Side-chain replacements in a nanobody against a YqcG toxin domain protein

A site built from loops and short stretches of helix and strand poses a mixed chemical problem: backbone groups and acidic side chains need polar partners, while nonpolar neighbours need cover from water. Here a nanobody was modelled against such a site on a bacterial toxin YqcG C-terminal domain-containing protein. All structures and outcomes were computed, and none came from an assay.

Target sequence: MLDHPESISGTNARGQLASRSSWRDQTVQGAWDQAVDAPQGGKFCPSCGTTVNVAPKSGIARDWDMSHNPSWTNRTFEPDIVRSAVIDDYNEGVMLECPQCNRSAGNNDSRFGGQ

Starting nanobody: QVQLVESGGGLVQAGGSLRLSCAASGRISGINTAGWYRQAPGKQRELVAAIFGNGGTRYGDFVKGRFTISRGNAKNTVYLQMNSLSVEDTAVYYCAALIFDVSPRPGYPEPPYNYWGQGTQVTVSS

Folding the sequences together gives this model.
């Protein structure tokens, strides 16, 4: 434990974190850019095909969610993980998803296919 | 390295049929959303058909029941069956797909990427 300038407290016995970090602008833009184009400039939710329309822009509320794959609650960490590594992990494995699909899935990672 | 490869295009008489194939090359975990798009000379690229993770499909209004998107039995292929073709269907057809690459971490899939094929020409003669 000699090299831990910042540690995250709060991992449970399974290594899970309850708290969430914030999204980097580049992560949000990447999720949008990687989503499949719908007509008239929108994007398809990869799970259900609902069109979402609000491109990422500072100060503008999106009509879609950032979704983790695997879900945040299914990710585990060493108890001494530093905060910067948690923030990096929070911003990885992220997809665009409509709010209904994201909210209704809980921790069901199989909805993305190929798993 | 993952690539999408279209095939099945060509010249067909009006009223005829073609089946386009889109296959991912390389090792992948699977294709999520996939779609076919087309671009005719002087026109903007437009959606022809899409298939989603839940198996749902969406078609451009001009399709009018004539085309069907489907997945192959393997996880790496998507098809477009095109029936009752007319000269207005002449275009370059592109496949695009959201593909999960094989992950080095079990249970931690890599983020998916949206890949495009190079296109296949469909020409419908009268």
């Amino acid at each position: 434990m000699l090299d831990h300038p910042e540690s995250i407290s709060g991992t449970n016995a399974r290594g899970q974190l309850a708290s969430r970090s914030s999204w980097r602008d580049q992560t949000v833009q990447g999720a949008w850019d990687q989503a499949v184009d719908a007509p008239q400039g929108g994007k398809f939710c990869p799970s259900c095909g609902t069109t979402v329309n609000v491109a990422p822009k500072s100060g503008i509320a999106r009509d879609w969610d950032m979704s983790h794959n695997p879900s945040w609650t299914n990710r585990t960490f060493e108890p001494d993980i530093v905060r910067s590594a948690v923030i990096d992990d929070y911003n990885e494995g992220v997809m665009l998803e409509c709010p209904q699909c994201n909210r209704s899935a809980g921790n069901n990672d199989s909805r993305f296919g190929g798993q | 390295q993952v690539q999408l490869v279209e095939s099945g295009g060509g010249l067909v008489q009006a009223g005829g049929s073609l089946r386009l194939s889109c296959a991912a090359s390389g090792r992948i975990s699977g294709i999520n959303t996939a779609g076919w798009y087309r671009q005719a000379p002087g026109k903007q690229r437009e959606l022809v058909a899409a298939i989603f993770g839940n198996g749902g499909t969406r078609y451009g209004d001009f399709v009018k029941g004539r085309f069907t998107i489907s997945r192959g039995n393997a996880k790496n292929t998507v098809y477009l069956q095109m029936n009752s073709l007319s000269v207005e269907d002449t275009a370059v057809y592109y496949c695009a797909a959201l593909i999960f690459d094989v992950s080095p971490r079990p249970g931690y899939p890599e983020p998916p990427y949206n890949y495009w094929g190079q296109g296949t020409q469909v020409t419908v003669s009268s």

Numbering ran sequentially along each chain rather than by an antibody scheme. Initially, the binder's CDR2 loop lay against target Phe44 to Gly49, CDR1 touched target Val36, Pro46 and Phe112, and CDR3 reached a surface including target Gln34 and Met95. Each round made replacements in the best binder so far, the parent sequence, and was judged against it.

Round 1. In terms of predicted binding, G53A with P112F was an improvement over the parent sequence. In CDR2, Ala53 kept glycine's backbone hydrogen bond to target Pro46 and added contact with target Ser47. In CDR3, proline had touched only target Met95, whereas the larger phenylalanine also covered target Gln34, Gly93 and Val94. Greater burial plausibly helped, although neither replacement was tested alone. Both were carried forward.

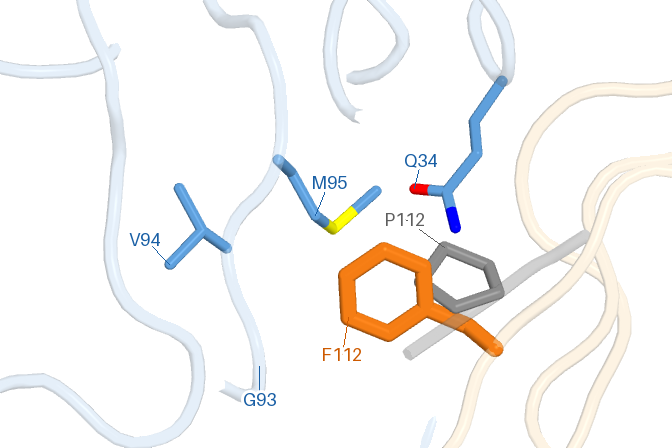
P112F beside target Gln34, Gly93, Val94 and Met95, with the old side chain gray, the new one orange and target residues blue. Throughout, dashed lines are the polar contacts of just the one model drawn; the discussion ignores those that don't recur across predictions.

Round 2. For F52H with E110T, the prediction was a setback. In CDR2, Phe52 had rested against target Phe44, Cys48 and Gly49, but the binder shifted and the more polar histidine hydrogen-bonded to target Thr76. In CDR3, Glu110 had only grazed the target's C terminus, while Thr110 bonded through its backbone to target Trp72. Binder Thr33 and Ala53 lost their hydrogen bonds to target Pro46, suggesting a loosened hold on that loop.

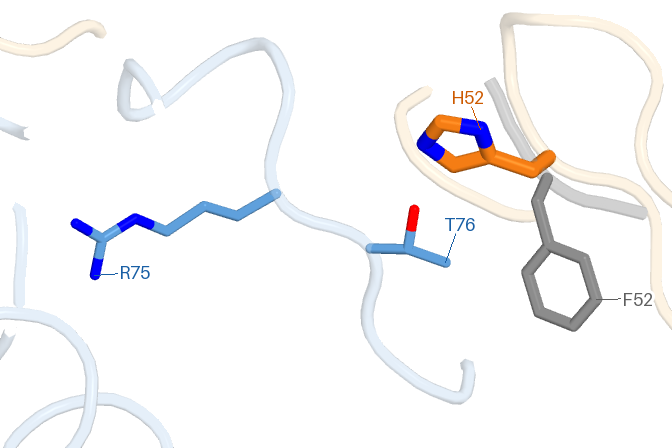
F52H near target Arg75 and Thr76, with the old binder laid onto the new pose.

Round 3. T33S with N54M was expected to leave binding about as it was. In CDR1, serine still touched target Pro46 but lacked threonine's hydrogen bond to it and its contact with target Val36. In CDR2, methionine lost contact with target Cys48 but kept the backbone bond to target Ser47, which may explain the tolerance. The parent sequence was retained.

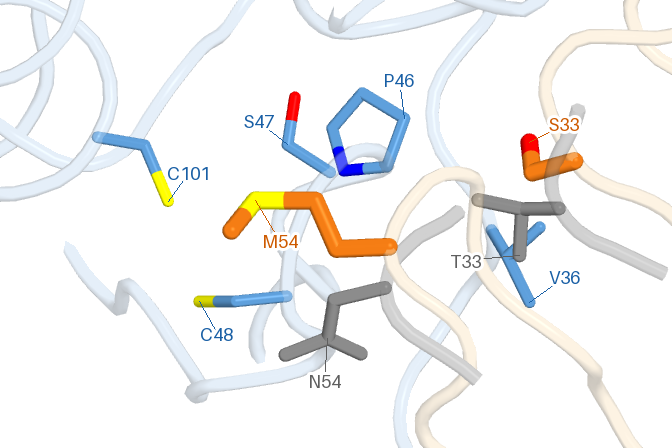
N54M and T33S with target Val36, Pro46, Ser47 and Cys48.

Round 4. Y108R with P109Q, both in CDR3, appeared to have no appreciable effect on modelled binding. Arg108 exchanged tyrosine's hydrogen bond to target Glu92 for one to target Thr76 and a salt bridge with target Asp89. Gln109 kept proline's contact with target Pro70 and added target Asn69. Binder Phe100 and Phe112 lost some packing, perhaps cancelling these gains, and neither replacement was kept.

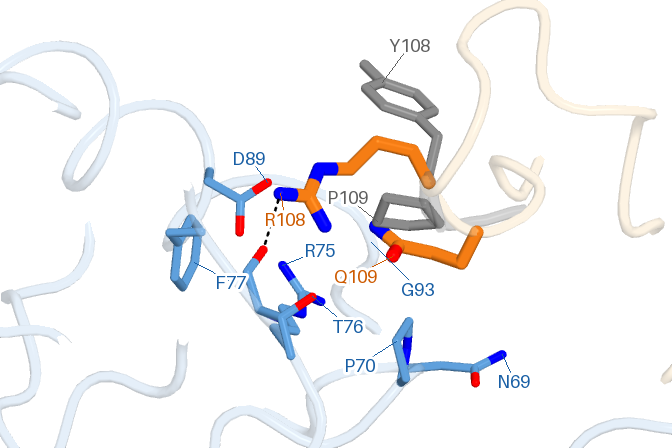
P109Q and Y108R with target Asn69, Pro70, Thr76 and Asp89.

Round 5. In terms of predicted binding, F52R with A53G was a large step backward. The binder could no longer be placed reliably, so its new contacts were unknown. A flexible, charged arginine probably suited the patch around target Phe44 poorly, and glycine removed the methyl group beside target Ser47.

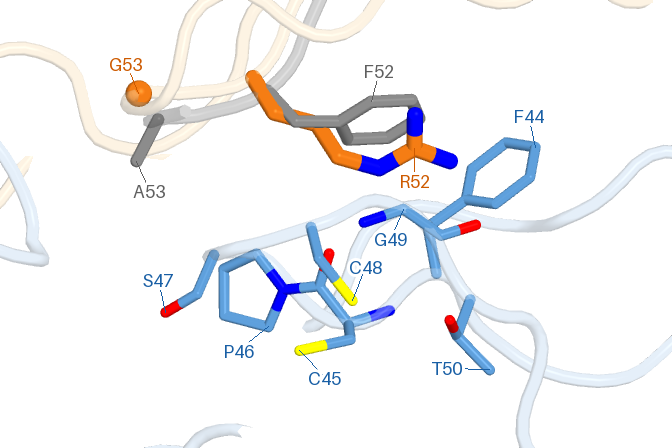
F52R and A53G by target Phe44 to Thr50, with the variant laid onto the earlier design's pose.

Round 6. For F52L with R58H, the prediction was a severe setback, again without a dependable pose. Both original CDR2 residues had leaned on target Phe44, and Arg58 had also hydrogen-bonded to the backbone of target Gly49. Leucine preserved nonpolar character, so ring shape may have mattered, but the loss of arginine could equally have been responsible.

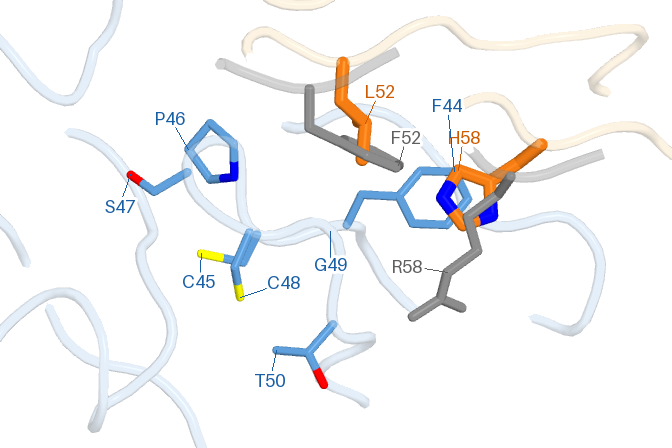
F52L and R58H with target Phe44 to Thr50.

Round 7. T33S with N114K was expected to improve binding. In CDR3, Asn114 had engaged only target Gln34. The longer, cationic lysine stayed against that residue, hydrogen-bonded to the backbones of target Asp33 and Ala35, and formed a salt bridge with target Asp37, despite the nearby positive charge of target Lys43. Ser33 shed the same contacts as in round 3, making lysine the likelier, though unproven, contributor. Both entered the parent sequence.

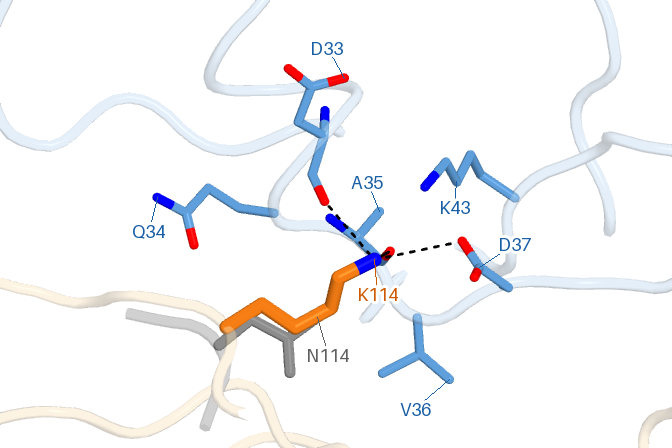
N114K with target Asp33 to Asp37 and Lys43.

Round 8. V102P with Y108P, both in CDR3, appeared to impair modelled binding. Position 102 made no lasting target contact before or after. Pro108 lay against target Asp89 and Glu92 but could not supply tyrosine's hydrogen bond to the latter. Binder Tyr37 and Lys114 each lost a hydrogen bond too, possibly because the prolines constrained the loop and altered the fit.

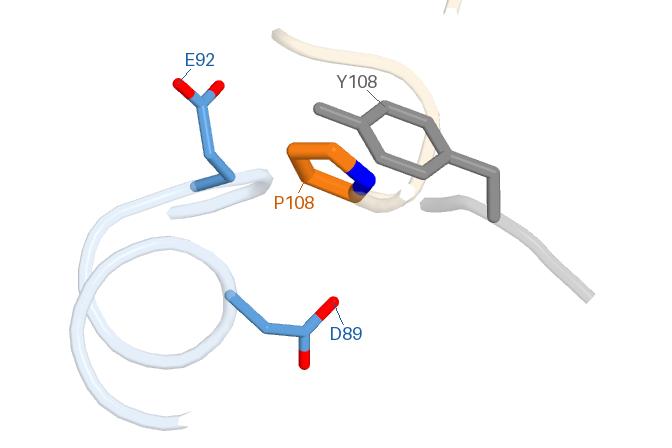
Y108P near target Asp89 and Glu92, with the old binder laid onto the new pose.

Round 9. In terms of predicted binding, F100L with Y108P was a step backward. In CDR3, Phe100 had covered target Phe112, Gly113 and Gly114, whereas the smaller leucine found no consistent partner. Pro108 again gave up the hydrogen bond to target Glu92. Either loss could have accounted for the result.

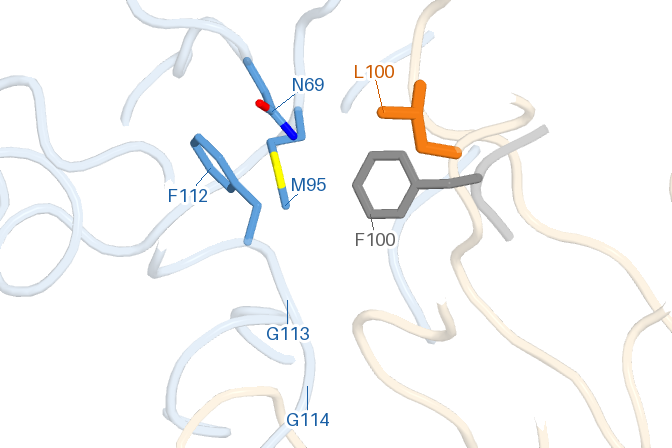
F100L with target Met95, Phe112, Gly113 and Gly114.

Round 10. For F52I with F112T, the prediction was a major setback. Ile52 still reached target Phe44 and Gly49 but not Cys48, and binder Asn54 lost its hold on target Ser47 and Cys48. Thr112 made a backbone hydrogen bond to target Gln34 but left target Gly93, Val94 and Met95. Removing both rings probably weakened two separate patches at once.

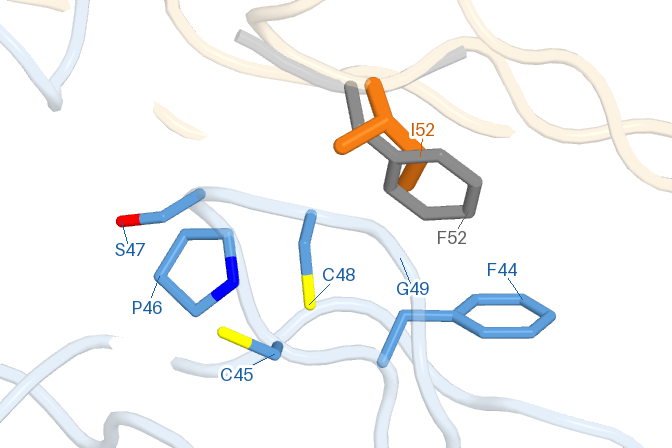
F52I with target Phe44 to Gly49.

Round 11. S33D with Y113V was expected to weaken binding greatly. Ser33 had touched target Pro46, and Tyr113 in CDR3 had rested on target Gln34. No reliable pose emerged to explain the result. Burying a carboxylate beside the target proline may have been costly, although valine's part could not be separated.

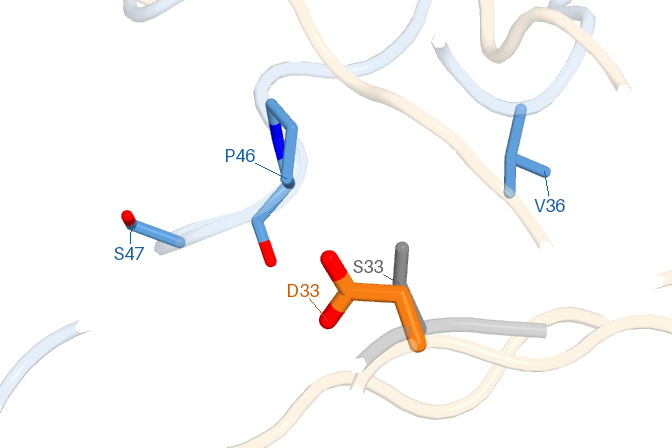
S33D by target Val36, Pro46 and Ser47, with the variant laid onto the earlier design's pose.

Round 12. F52Y with F100I appeared to make little difference to modelled binding. Tyr52 left target Phe44 but lay along target Pro46 to Gly49, while Ile100 retained only target Phe112 among phenylalanine's partners. Given the earlier results with histidine, arginine, leucine and isoleucine, this suggested a preference for a six-membered aromatic ring at position 52. The parent sequence stayed unchanged.

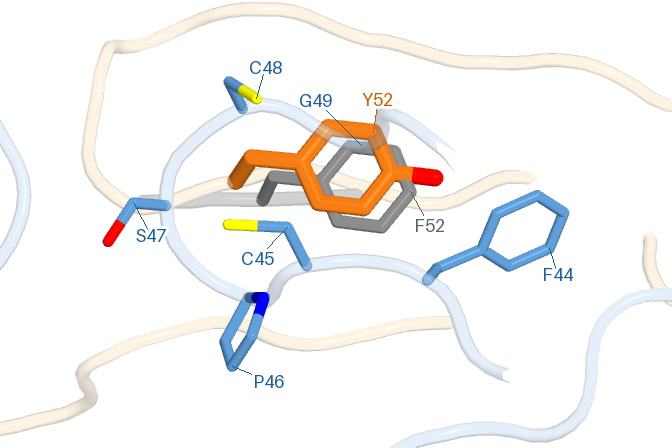
F52Y with target Phe44 to Gly49.

Round 13. In terms of predicted binding, F100L with Y113H was an improvement, and both were kept. Leu100 held target Phe112 but not the adjacent glycines, and His113 only brushed target Gln34, where tyrosine had packed. Binder Ala53 gained a backbone bond to target Gln115, and framework Leu47 and Arg71 reached target Val36 and Gly114, respectively, while some contacts with target Asp37 and Phe44 disappeared. Several of these shifts had also occurred in round 12, so the contacts did not fully explain the gain.

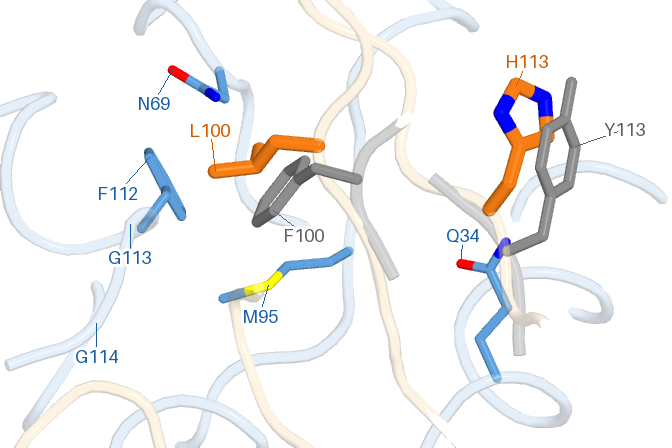
F100L and Y113H with target Gln34, Met95 and Phe112 to Gly114.

Round 14. For D101P with S103A, the prediction was a setback. Neither CDR3 position touched the target consistently, before or after. Binder Asn32 lost its packing against target Phe112, so an indirect effect through loop shape was possible.

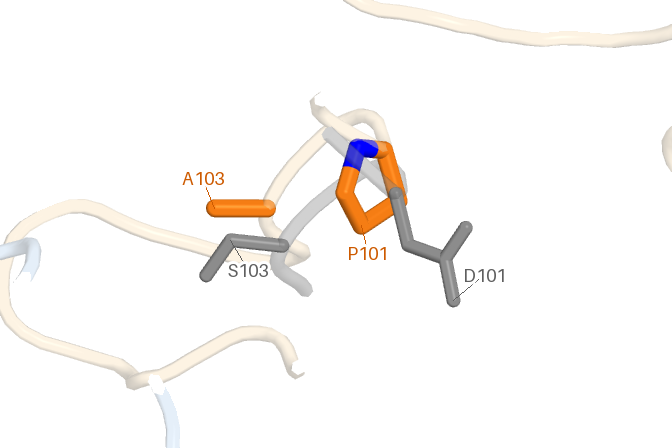
D101P and S103A, with no target residue close enough to be drawn.

Round 15. S103A with Y108P was expected to weaken binding. Position 103 remained without a stable partner, and Pro108 lost tyrosine's marginal contact with target Pro70. So small a change explained little, though proline may have restricted CDR3 unfavorably.

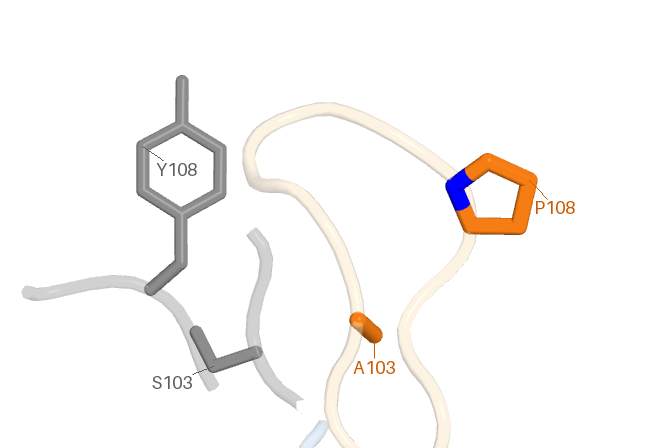
Y108P and S103A, with the old binder laid onto the new pose and no target residue close enough to be drawn.

Round 16. R105K with Y108P appeared to impair modelled binding severely. Neither arginine nor lysine at CDR3 position 105 engaged the target steadily. Pro108 met target Asp89 and Glu92, but binder Leu100 lost target Phe112, binder Pro109 lost target Glu92, and binder Phe112 lost a backbone bond to target Gln34. These scattered losses suggested a disturbance along the loop.

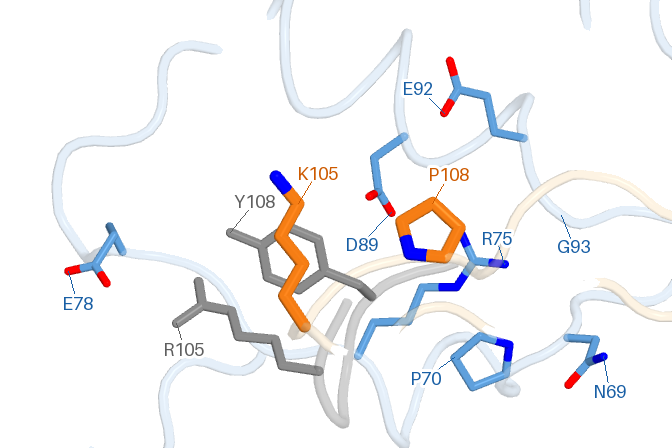
Y108P and R105K with target Pro70, Arg75, Asp89 and Glu92.

The best design came from round 13 and was predicted to bind far better than the start, with a confidently modelled interface. It carried T33S, G53A, F100L, P112F, Y113H and N114K.

Final nanobody: QVQLVESGGGLVQAGGSLRLSCAASGRISGINSAGWYRQAPGKQRELVAAIFANGGTRYGDFVKGRFTISRGNAKNTVYLQMNSLSVEDTAVYYCAALILDVSPRPGYPEPFHKYWGQGTQVTVSS

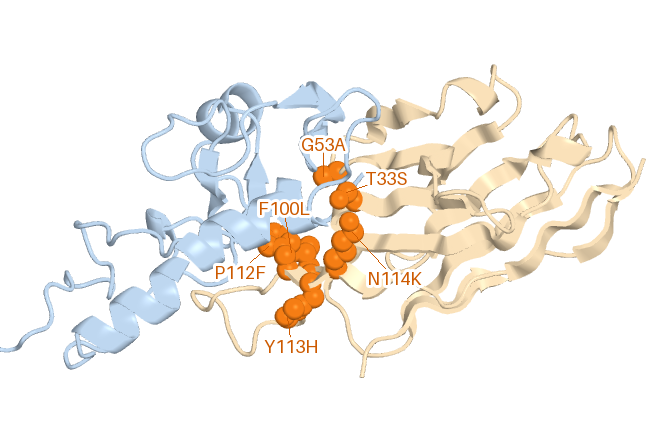
The whole final complex, with the target pale blue, the binder pale orange and side chains that differ from the start as orange spheres.

Overall, the predictions favored a binder that held two patches. Against target Phe44 to Gly49, they favored phenylalanine or tyrosine at binder position 52, supported by Arg58, backbone hydrogen bonds from Ala53 and residue 54, and a small, uncharged residue at 33. Against target Gly93 to Met95 and target Phe112, they favored an aromatic ring at binder position 112 and a nonpolar side chain at 100, alongside binder Asn32. Lysine suited binder position 114 near target Asp37, although only its packing on target Gln34 persisted in the final model. Because replacements came in pairs, the features to avoid remained inferences: histidine, arginine or an aliphatic residue at binder position 52, aspartate at 33, a small polar residue at 112, and new prolines in CDR3, especially at 108.